# Mutations in an antibody Fv directed at dihydroneopterin aldolase

A tryptophan, one residue short of the C terminus, marks one edge of the site considered here on dihydroneopterin aldolase from Paraburkholderia. From there the site runs across a strand and onto a largely helical face. The binder is an antibody Fv. All structures are models, and every effect on binding is computed from those models rather than measured.

Target sequence: MNVIDRNVIERPHLASSEMDLIFIEGFEGETVIGIDADELHDRQPVRIDLWAGVPHSHACDTDRIGDTIDYSKVHAALESLLAAHKMQLLEALAESVAQMLLVDFGAHWVRVSLAKPNKFSNVKAVGVTIERTVRWP

Starting Fv: VH: DVQLQESGPSLVKPSQTLSLTCSVTGDSITNNFWSWIRKFPGNRLEYMGYVDNDGRTNYNPSLKSRISITRDTSKNQYYLDLNSVTTEDTATYYCANLYIGYWGQGTLVTVSA VL: DIVLTQSPATLSVTPGNSVSLSCRASQSIAALLHWYQQKSHESPRLLIKAADTLMSGIPSRFSGSGSGTDFTLSINSVETEDFGMYFCQQFILFIATFGGGTKLEIK

The two are predicted to dock like this:
């Protein structure tokens, strides 16, 4: 009987035993984002949650920050990205965060969630979640 | 091991379209994003754009009216088309994958009457 | 657009000496600066990712430092195979930009 197995489905092969994950949960920033008239010019709150996977056992084997993703650098990069981007769609901004994690930080798998916490008065948040994978050669 | 190789003409006349092919081996082009970069005489590098793993493109705004990057996943190739070239488009053209930091050998394209 | 300015344009050094190459960004890019080496007739080779992460297979005499706008590539005890071009690169907002390069040449 596999009552516990239903939790495994949430992270199948993408978060497998061959990857170690780092994460940032609850990043709060402000940026201009959205296509509605009241969103075009004023900064609004955004929430970012992200996960990034690297090959298993690099940092665990060496105890060196250079063998894993440095989440302090990721945090600073998120702030720089929010300040520099010119995108309107939340999906495009999420893609930019994902590509940053893949290209600049060498992640093999990423999950990025972006949310507007107060878009509607009777909704806690609206947003997008994307996952991206590159095949590790 | 991933390898990239550019191919195409070395001489193009002004006002024509420069067309290049990048052949990729060792990985499927649907697994990553793939770039075109050029190096002008004098060693200045210019990022031209990419095609991502979903087939979407992003182009350097300085080129957006003239550039097209496409791919053929069955051949594992992606392509550069640069329209209406002038002598200022003379450069060495590279295909590259910035995720792994791998570049092709580069191909010199001269635009000359 | 994010402009990367490298200095010096040319650096002459006797093998065995140490050198530092500079790259400055026009606005903060956090630690998202990468360093490449390109020798004559070769493809660019990625040396350092994210300011200070040495790529596998690159000799430990190479190191990187910096964040924000000012970045340095250091080569401790330059060897003859190190001569060539070095350029910095950033990739934020889907568009990469590159520095103008530093040519490292034998004195």
């Amino acid at each position: 009987m596999n009552v516990i197995d239903r939790n495994v489905i949430e992270r199948p092969h993408l978060a497998s035993s061959e990857m170690d994950l780092i994460f940032i949960e609850g990043f709060e920033g402000e940026t201009v984002i959205g296509i509605d008239a009241d969103e075009l010019h004023d900064r609004q709150p955004v929430r970012i949650d992200l996960w990034a996977g690297v090959p298993h056992s690099h940092a665990c084997d060496t105890d060196r920050i250079g063998d894993t993703i440095d989440y302090s650098k990721v945090h600073a990069a998120l702030e720089s990205l929010l300040a520099a981007h010119k995108m309107q769609l939340l999906e495009a901004l999420a893609e930019s965060v994902a590509q940053m994690l893949l290209v600049d930080f060498g992640a093999h798998w990423v999950r990025v969630s972006l949310a507007k916490p107060n878009k509607f008065s009777n909704v806690k948040a609206v947003g997008v979640t994307i996952e991206r994978t590159v095949r590790w050669p | 091991d991933v390898q990239l190789q550019e191919s195409g003409p070395s001489l193009v006349k002004p006002s024509q379209t420069l067309s290049l092919t990048c052949s990729v081996t060792g990985d499927s082009i649907t697994n990553n994003f793939w770039s075109w970069i050029r190096k002008f005489p004098g060693n200045r590098l210019e990022y031209m754009g990419y095609v991502d793993n979903d087939g979407r493109t992003n182009y350097n705004p300085s080129l957006k009216s003239r550039i097209s990057i496409t791919r053929d996943t069955s051949k594992n190739q992606y392509y550069l088309d640069l329209n209406s070239v002038t002598t200022e488009d003379t450069a060495t053209y590279y295909c590259a994958n910035l995720y792994i930091g791998y570049w092709g050998q580069g191909t010199l394209v001269t635009v000359s009457a | 657009d994010i402009v990367l300015t490298q200095s010096p344009a040319t650096l002459s050094v006797t093998p065995g000496n140490s050198v530092s190459l500079s790259c400055r960004a026009s606005q903060s890019i956090a630690a998202l600066l990468h360093w490449y080496q390109q020798k004559s007739h070769e493809s660019p080779r990625l040396l350092i990712k994210a300011a200070d992460t040495l790529m596998s297979g690159i000799p430990s005499r190479f190191s990187g430092s910096g964040s924000g706008t000012d970045f340095t590539l250091s080569i401790n005890s330059v060897e003859t195979e190190d001569f060539g071009m070095y350029f910095c690169q950033q990739f934020i907002l889907f568009i990469a930009t590159f520095g103008g390069g530093t040519k490292l040449e034998i004195k």

Binder residues carry the prefix HC (heavy chain) or LC (light chain), and unprefixed residues belong to the target. Numbering is sequential along each chain and follows no antibody scheme. Each mutant is built on and compared with the reference, the best design so far, which is initially the starting Fv.

## LC D52F

LC D52, in CDR-L2, forms a salt bridge with the helical residue K73. If LC D52F is introduced, binding is predicted to weaken greatly. The mutant has no reliable modelled pose, so its contacts are unknown. A phenyl ring cannot balance the lysine's charge, which probably explains the loss.

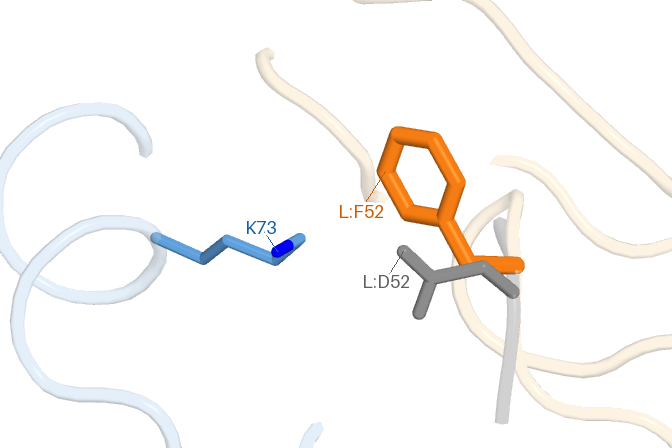
LC D52F beside K73, with the old side chain in gray, the new one in orange and target residues in blue. Only one of the repeated predictions is pictured each time, with dashes for its possible hydrogen bonds; the discussion ignores those that don't recur across predictions.

## LC D52Y

LC D52Y replaces the same partner of K73 with tyrosine. Its predicted effect on binding is strongly unfavorable. Again the Fv cannot be placed with confidence. A hydroxyl on the ring is apparently no substitute for a compact, charged carboxylate.

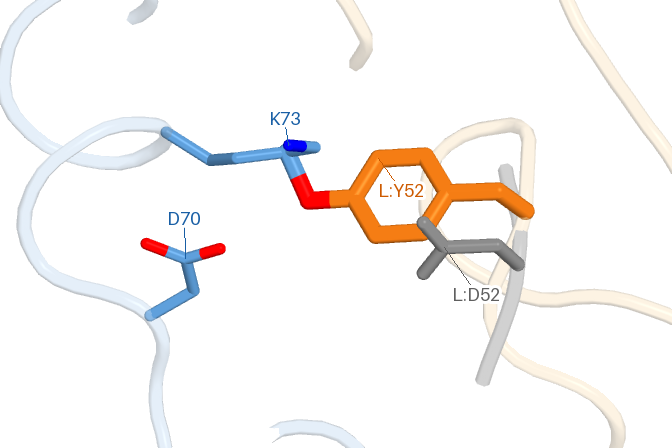
LC D52Y with D70 and K73.

## HC Y99P

HC Y99, in CDR-H3, lies against L102, V103 and V134. Carrying HC Y99P, the binder is predicted to bind better, and this mutant becomes the reference.

Proline keeps V103 and reaches W136. Elsewhere, HC L98 meets V103, LC F91 meets D104 and LC T53 hydrogen-bonds to K73, while LC K49 loses its contacts with D104 and the V103 backbone. A small, rigid residue may let both chains settle more snugly on the target.

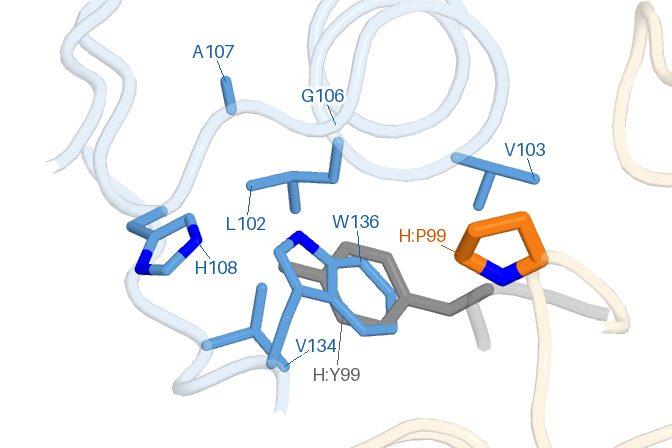
HC Y99P with L102, V103, V134 and W136.

## HC F33Y

HC F33, in CDR-H1, rests on Q99, V103 and V134. With HC F33Y, predicted binding comes out about equal to that of the reference, which is retained. Tyrosine hydrogen-bonds to Q99 and still packs against Q99 and V134, but leaves V103. The polar gain may simply offset the nonpolar loss.

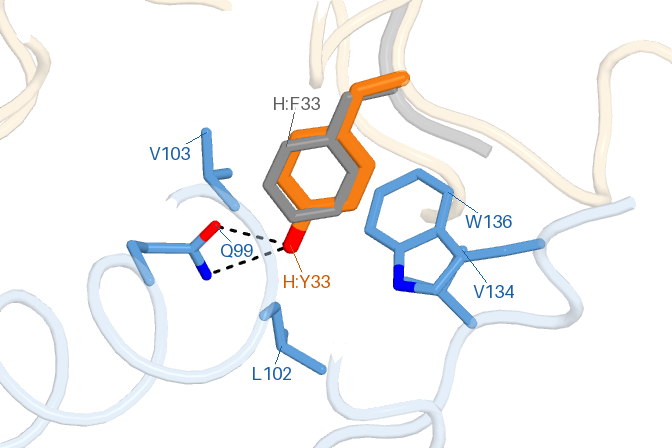
HC F33Y with Q99, V103 and V134.

## HC N32G

In the reference, HC N32 of CDR-H1 packs against W136. With HC N32G in place, the binder appears to fall far short of the reference in predicted binding. Glycine only grazes V134, and the contacts that HC L98, LC T53 and LC F91 gained earlier disappear. Removing the side chain plausibly uncovers the tryptophan and loosens the loop, disturbing the wider fit.

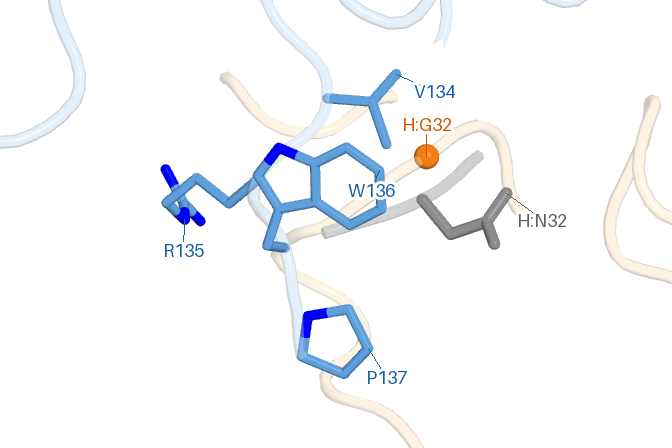
HC N32G with V134, R135, W136 and P137.

## LC F94M

LC F94, in CDR-L3, touches M87 in a loop and E95, S96 and Q99 on a helix. If LC F94M is introduced, binding is expected to improve, and the mutation is carried forward alongside HC Y99P.

Methionine gives up M87 but keeps the helical contacts, and LC I92 now packs against S80. A flexible side chain may follow this rather polar helix surface more easily than a rigid ring does.

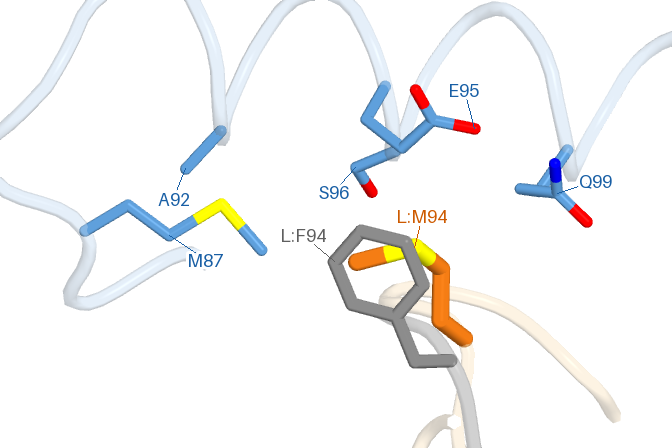
LC F94M with M87, E95, S96 and Q99.

## HC F33Y with LC M94 present

HC F33 now contacts W136 as well as Q99, V103 and V134. Evaluated in this background, HC F33Y is predicted to be unfavorable.

Tyrosine again bonds to Q99 and leaves V103. HC Y102 picks up P137 and HC D52 moves away from the like-charged E95, but HC Y50 loses its hydrogen bond to Q99 and HC N53 comes off V134. The new hydroxyl seems to replace an existing bond, at some cost in packing.

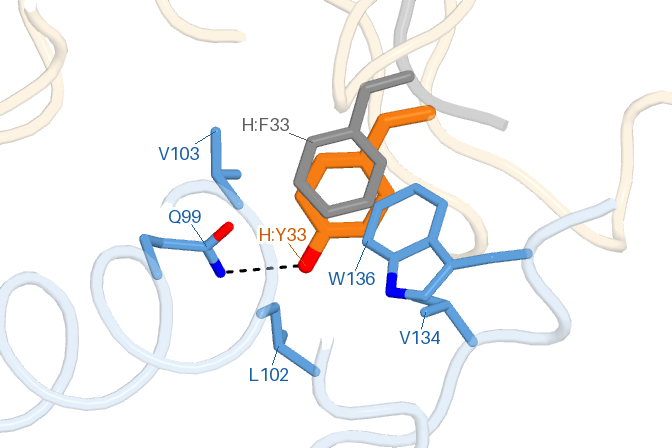
HC F33Y with Q99, V103, V134 and W136.

## HC F33N

HC F33N puts a small amide in place of the ring that spans Q99, V103, V134 and W136. Carrying it, the binder is impaired in predicted binding. Asparagine hydrogen-bonds to Q99 but retains none of the ring's packing, and HC Y50, HC N53 and HC R56 lose contacts. New contacts from HC P99 to L102 and HC Y102 to P137 apparently cannot make up for the exposed nonpolar patch.

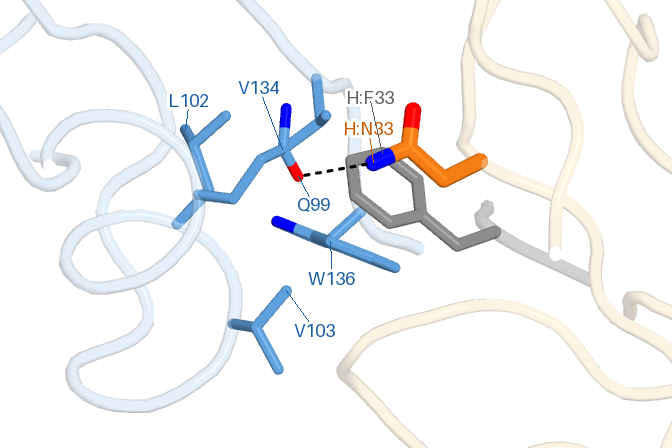
HC F33N with Q99, V103, V134 and W136.

## HC F33P

HC F33P exchanges the same broadly packed ring for proline. Modelled binding comes out weaker than for the reference. Proline reaches only V134. HC N31 gains a backbone hydrogen bond with R135, but HC Y50, HC N53 and LC T53 lose their hold on Q99, V134 and K73, respectively. Proline is probably too short to cover the patch.

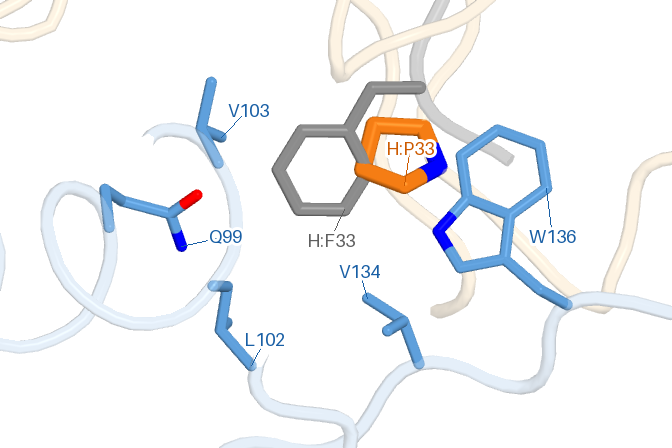
HC F33P with Q99, V103, V134 and W136.

## LC L32Y

LC L32, in CDR-L1, sits among the helical residues A77, M100, D104 and F105. With LC L32Y in place, the binder is predicted to underperform the reference by a wide margin. No trustworthy pose emerges. The likely reason is that a mostly nonpolar recess that accommodates leucine has no room for a longer, polar-tipped ring.

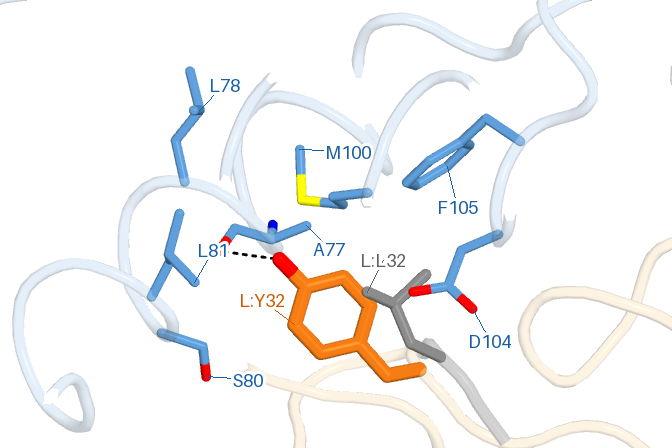
LC L32Y with A77, M100, D104 and F105.

## HC F33L

HC F33L substitutes a branched aliphatic side chain for the ring on Q99, V103, V134 and W136. If it is introduced, binding is predicted to weaken sharply. Leucine touches only Q99, and HC Y50, HC N53 and HC R56 lose contacts. Hydrophobicity alone seems insufficient without the breadth of an aromatic ring, although the contacts do not explain why leucine fares worse than asparagine or proline.

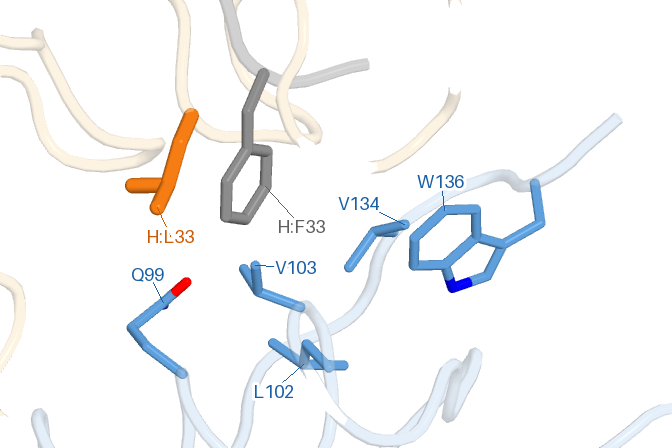
HC F33L with Q99, V103, V134 and W136.

## HC P99H

HC P99 packs against V103 and W136. The computed verdict on HC P99H is unfavorable.

Histidine hydrogen-bonds to the L102 backbone and lies against G106 and V134. HC N31 and LC K49 gain bonds to the target backbone, but HC N32 and HC F33 both lose W136, and HC Y50 loses Q99. Like the original tyrosine, histidine may be too bulky to let the heavy chain close around the tryptophan.

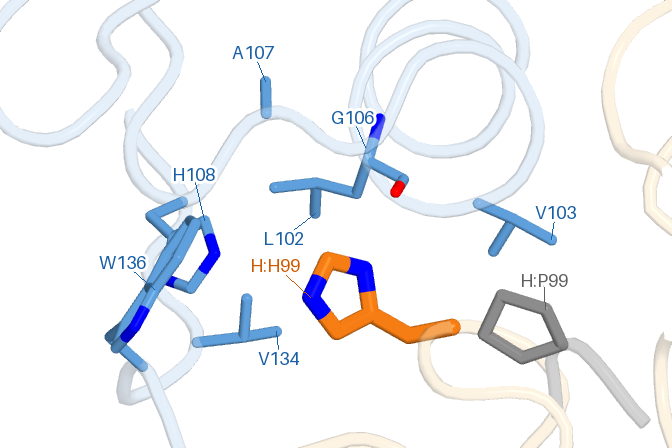
HC P99H with L102, V103, G106, V134 and W136.

## HC D27Y

HC D27, in CDR-H1, only brushes the terminal P137. Carrying HC D27Y, the binder is expected to bind less well than the reference.

Tyrosine packs against W136 and P137 and, along with HC N31, bonds to the R135 backbone. However, HC Y50 loses Q99 and HC N53 loses V134, while HC D52 withdraws from E95. Gripping the target's tail may pull CDR-H2 away from more valuable contacts.

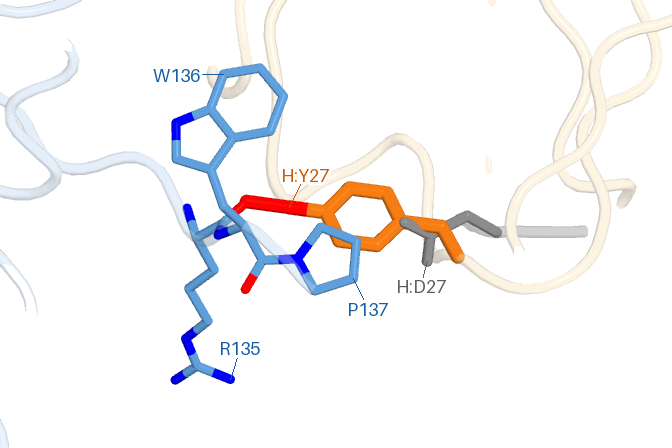
HC D27Y with R135, W136 and P137.

## LC L93R

LC L93, in CDR-L3, rests on A84 and H85, where a helix gives way to a loop. With LC L93R, predicted binding comes out much weaker than for the reference.

Arginine trades that packing for a hydrogen bond to the A84 backbone. Across the interface, HC F33 loses V103 and W136 and HC N53 loses V134, while HC N31 and HC Y102 gain contacts with the tail. A long, charged side chain with no salt-bridge partner probably shifts the whole Fv.

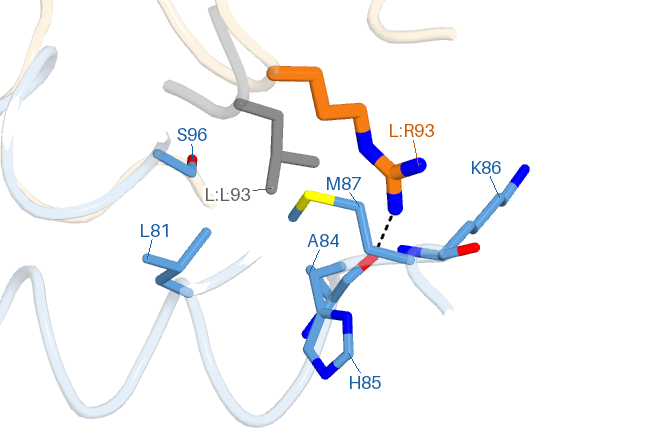
LC L93R with L81, A84 and H85.

## LC A50L

LC A50, in CDR-L2, contacts the target only through a backbone hydrogen bond to K73. With LC A50L in place, the binder appears in the models to outbind the reference, and it becomes the new reference.

Leucine preserves the hydrogen bond and adds packing against K73, D104 and F105. It seems to fill space that alanine leaves empty, beside the recess occupied by LC L32, without costing contacts elsewhere.

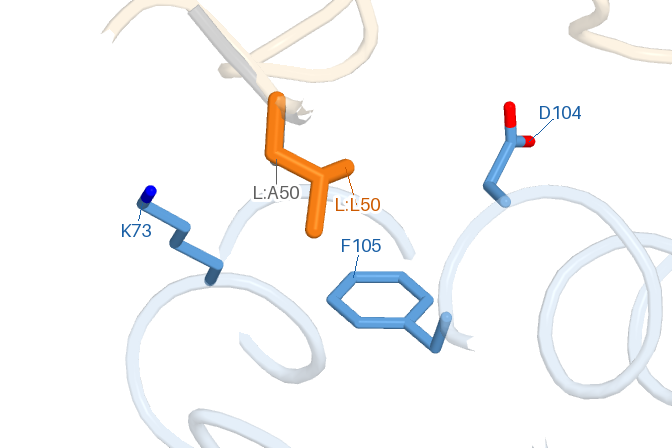
LC A50L with K73, D104 and F105.

## HC F33Y with LC L50 present

In this reference, HC F33 still lies on Q99, V103, V134 and W136. If HC F33Y is introduced here, binding is predicted to stay about the same, so phenylalanine remains.

Tyrosine keeps all of that packing and bonds to Q99. HC Y50 again loses its own bond to Q99, HC R56 leaves R132, and HC D52 moves off E95. The hydroxyl appears to offer an exchange with no net gain.

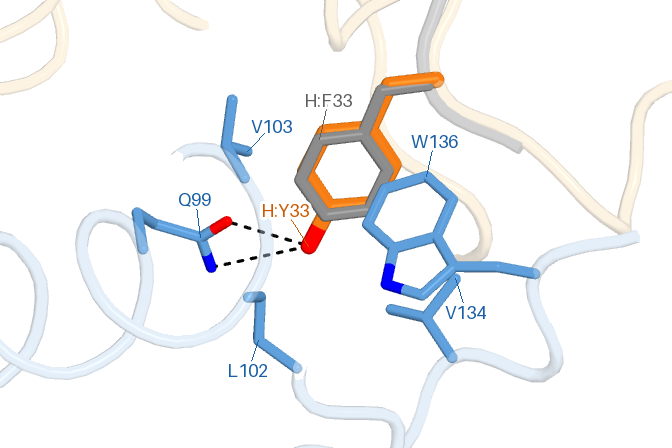
HC F33Y with Q99, V103, V134 and W136.

## The resulting design

The best design overall is HC Y99P + LC F94M + LC A50L. It is predicted to bind far better than the starting Fv, and its interface is modelled with confidence.

Final Fv: VH: DVQLQESGPSLVKPSQTLSLTCSVTGDSITNNFWSWIRKFPGNRLEYMGYVDNDGRTNYNPSLKSRISITRDTSKNQYYLDLNSVTTEDTATYYCANLPIGYWGQGTLVTVSA VL: DIVLTQSPATLSVTPGNSVSLSCRASQSIAALLHWYQQKSHESPRLLIKLADTLMSGIPSRFSGSGSGTDFTLSINSVETEDFGMYFCQQFILMIATFGGGTKLEIK

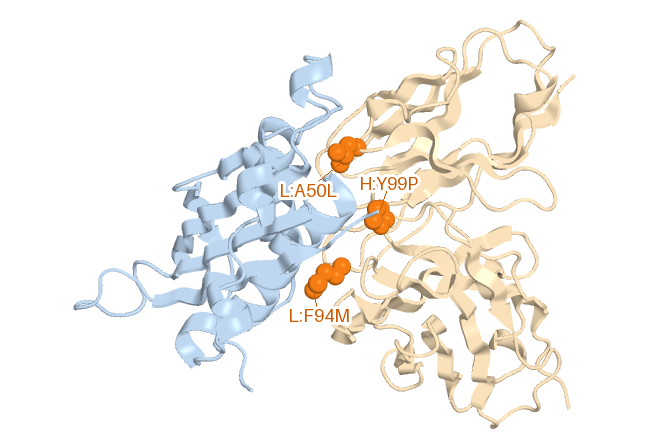
The whole final complex, with the target in pale blue, the binder in pale orange and the side chains that differ from the start as orange spheres.

## What this target wants from a binder

Around V103, V134 and W136, the predictions favor a broad aromatic ring at HC 33, a compact proline at HC 99 and asparagine rather than glycine at HC 32. Phenylalanine is the safer ring, since tyrosine at best matches it.

On the helical face, they favor aspartate at LC 52 opposite K73, and leucines at LC 32 and LC 50 against D104 and F105. In CDR-L3 they prefer leucine at LC 93, on A84 and H85, and a flexible methionine at LC 94, along E95, S96 and Q99.

They argue against aromatic rings at LC 32, LC 52 and HC 99, arginine at LC 93, smaller side chains at HC 33, and a tyrosine reaching for the tail from HC 27. None of the substituted side chains that forms a new hydrogen bond improves predicted binding. The models instead reward well-fitted packing that preserves the K73 salt bridge and keeps the heavy chain seated on V103, V134 and W136.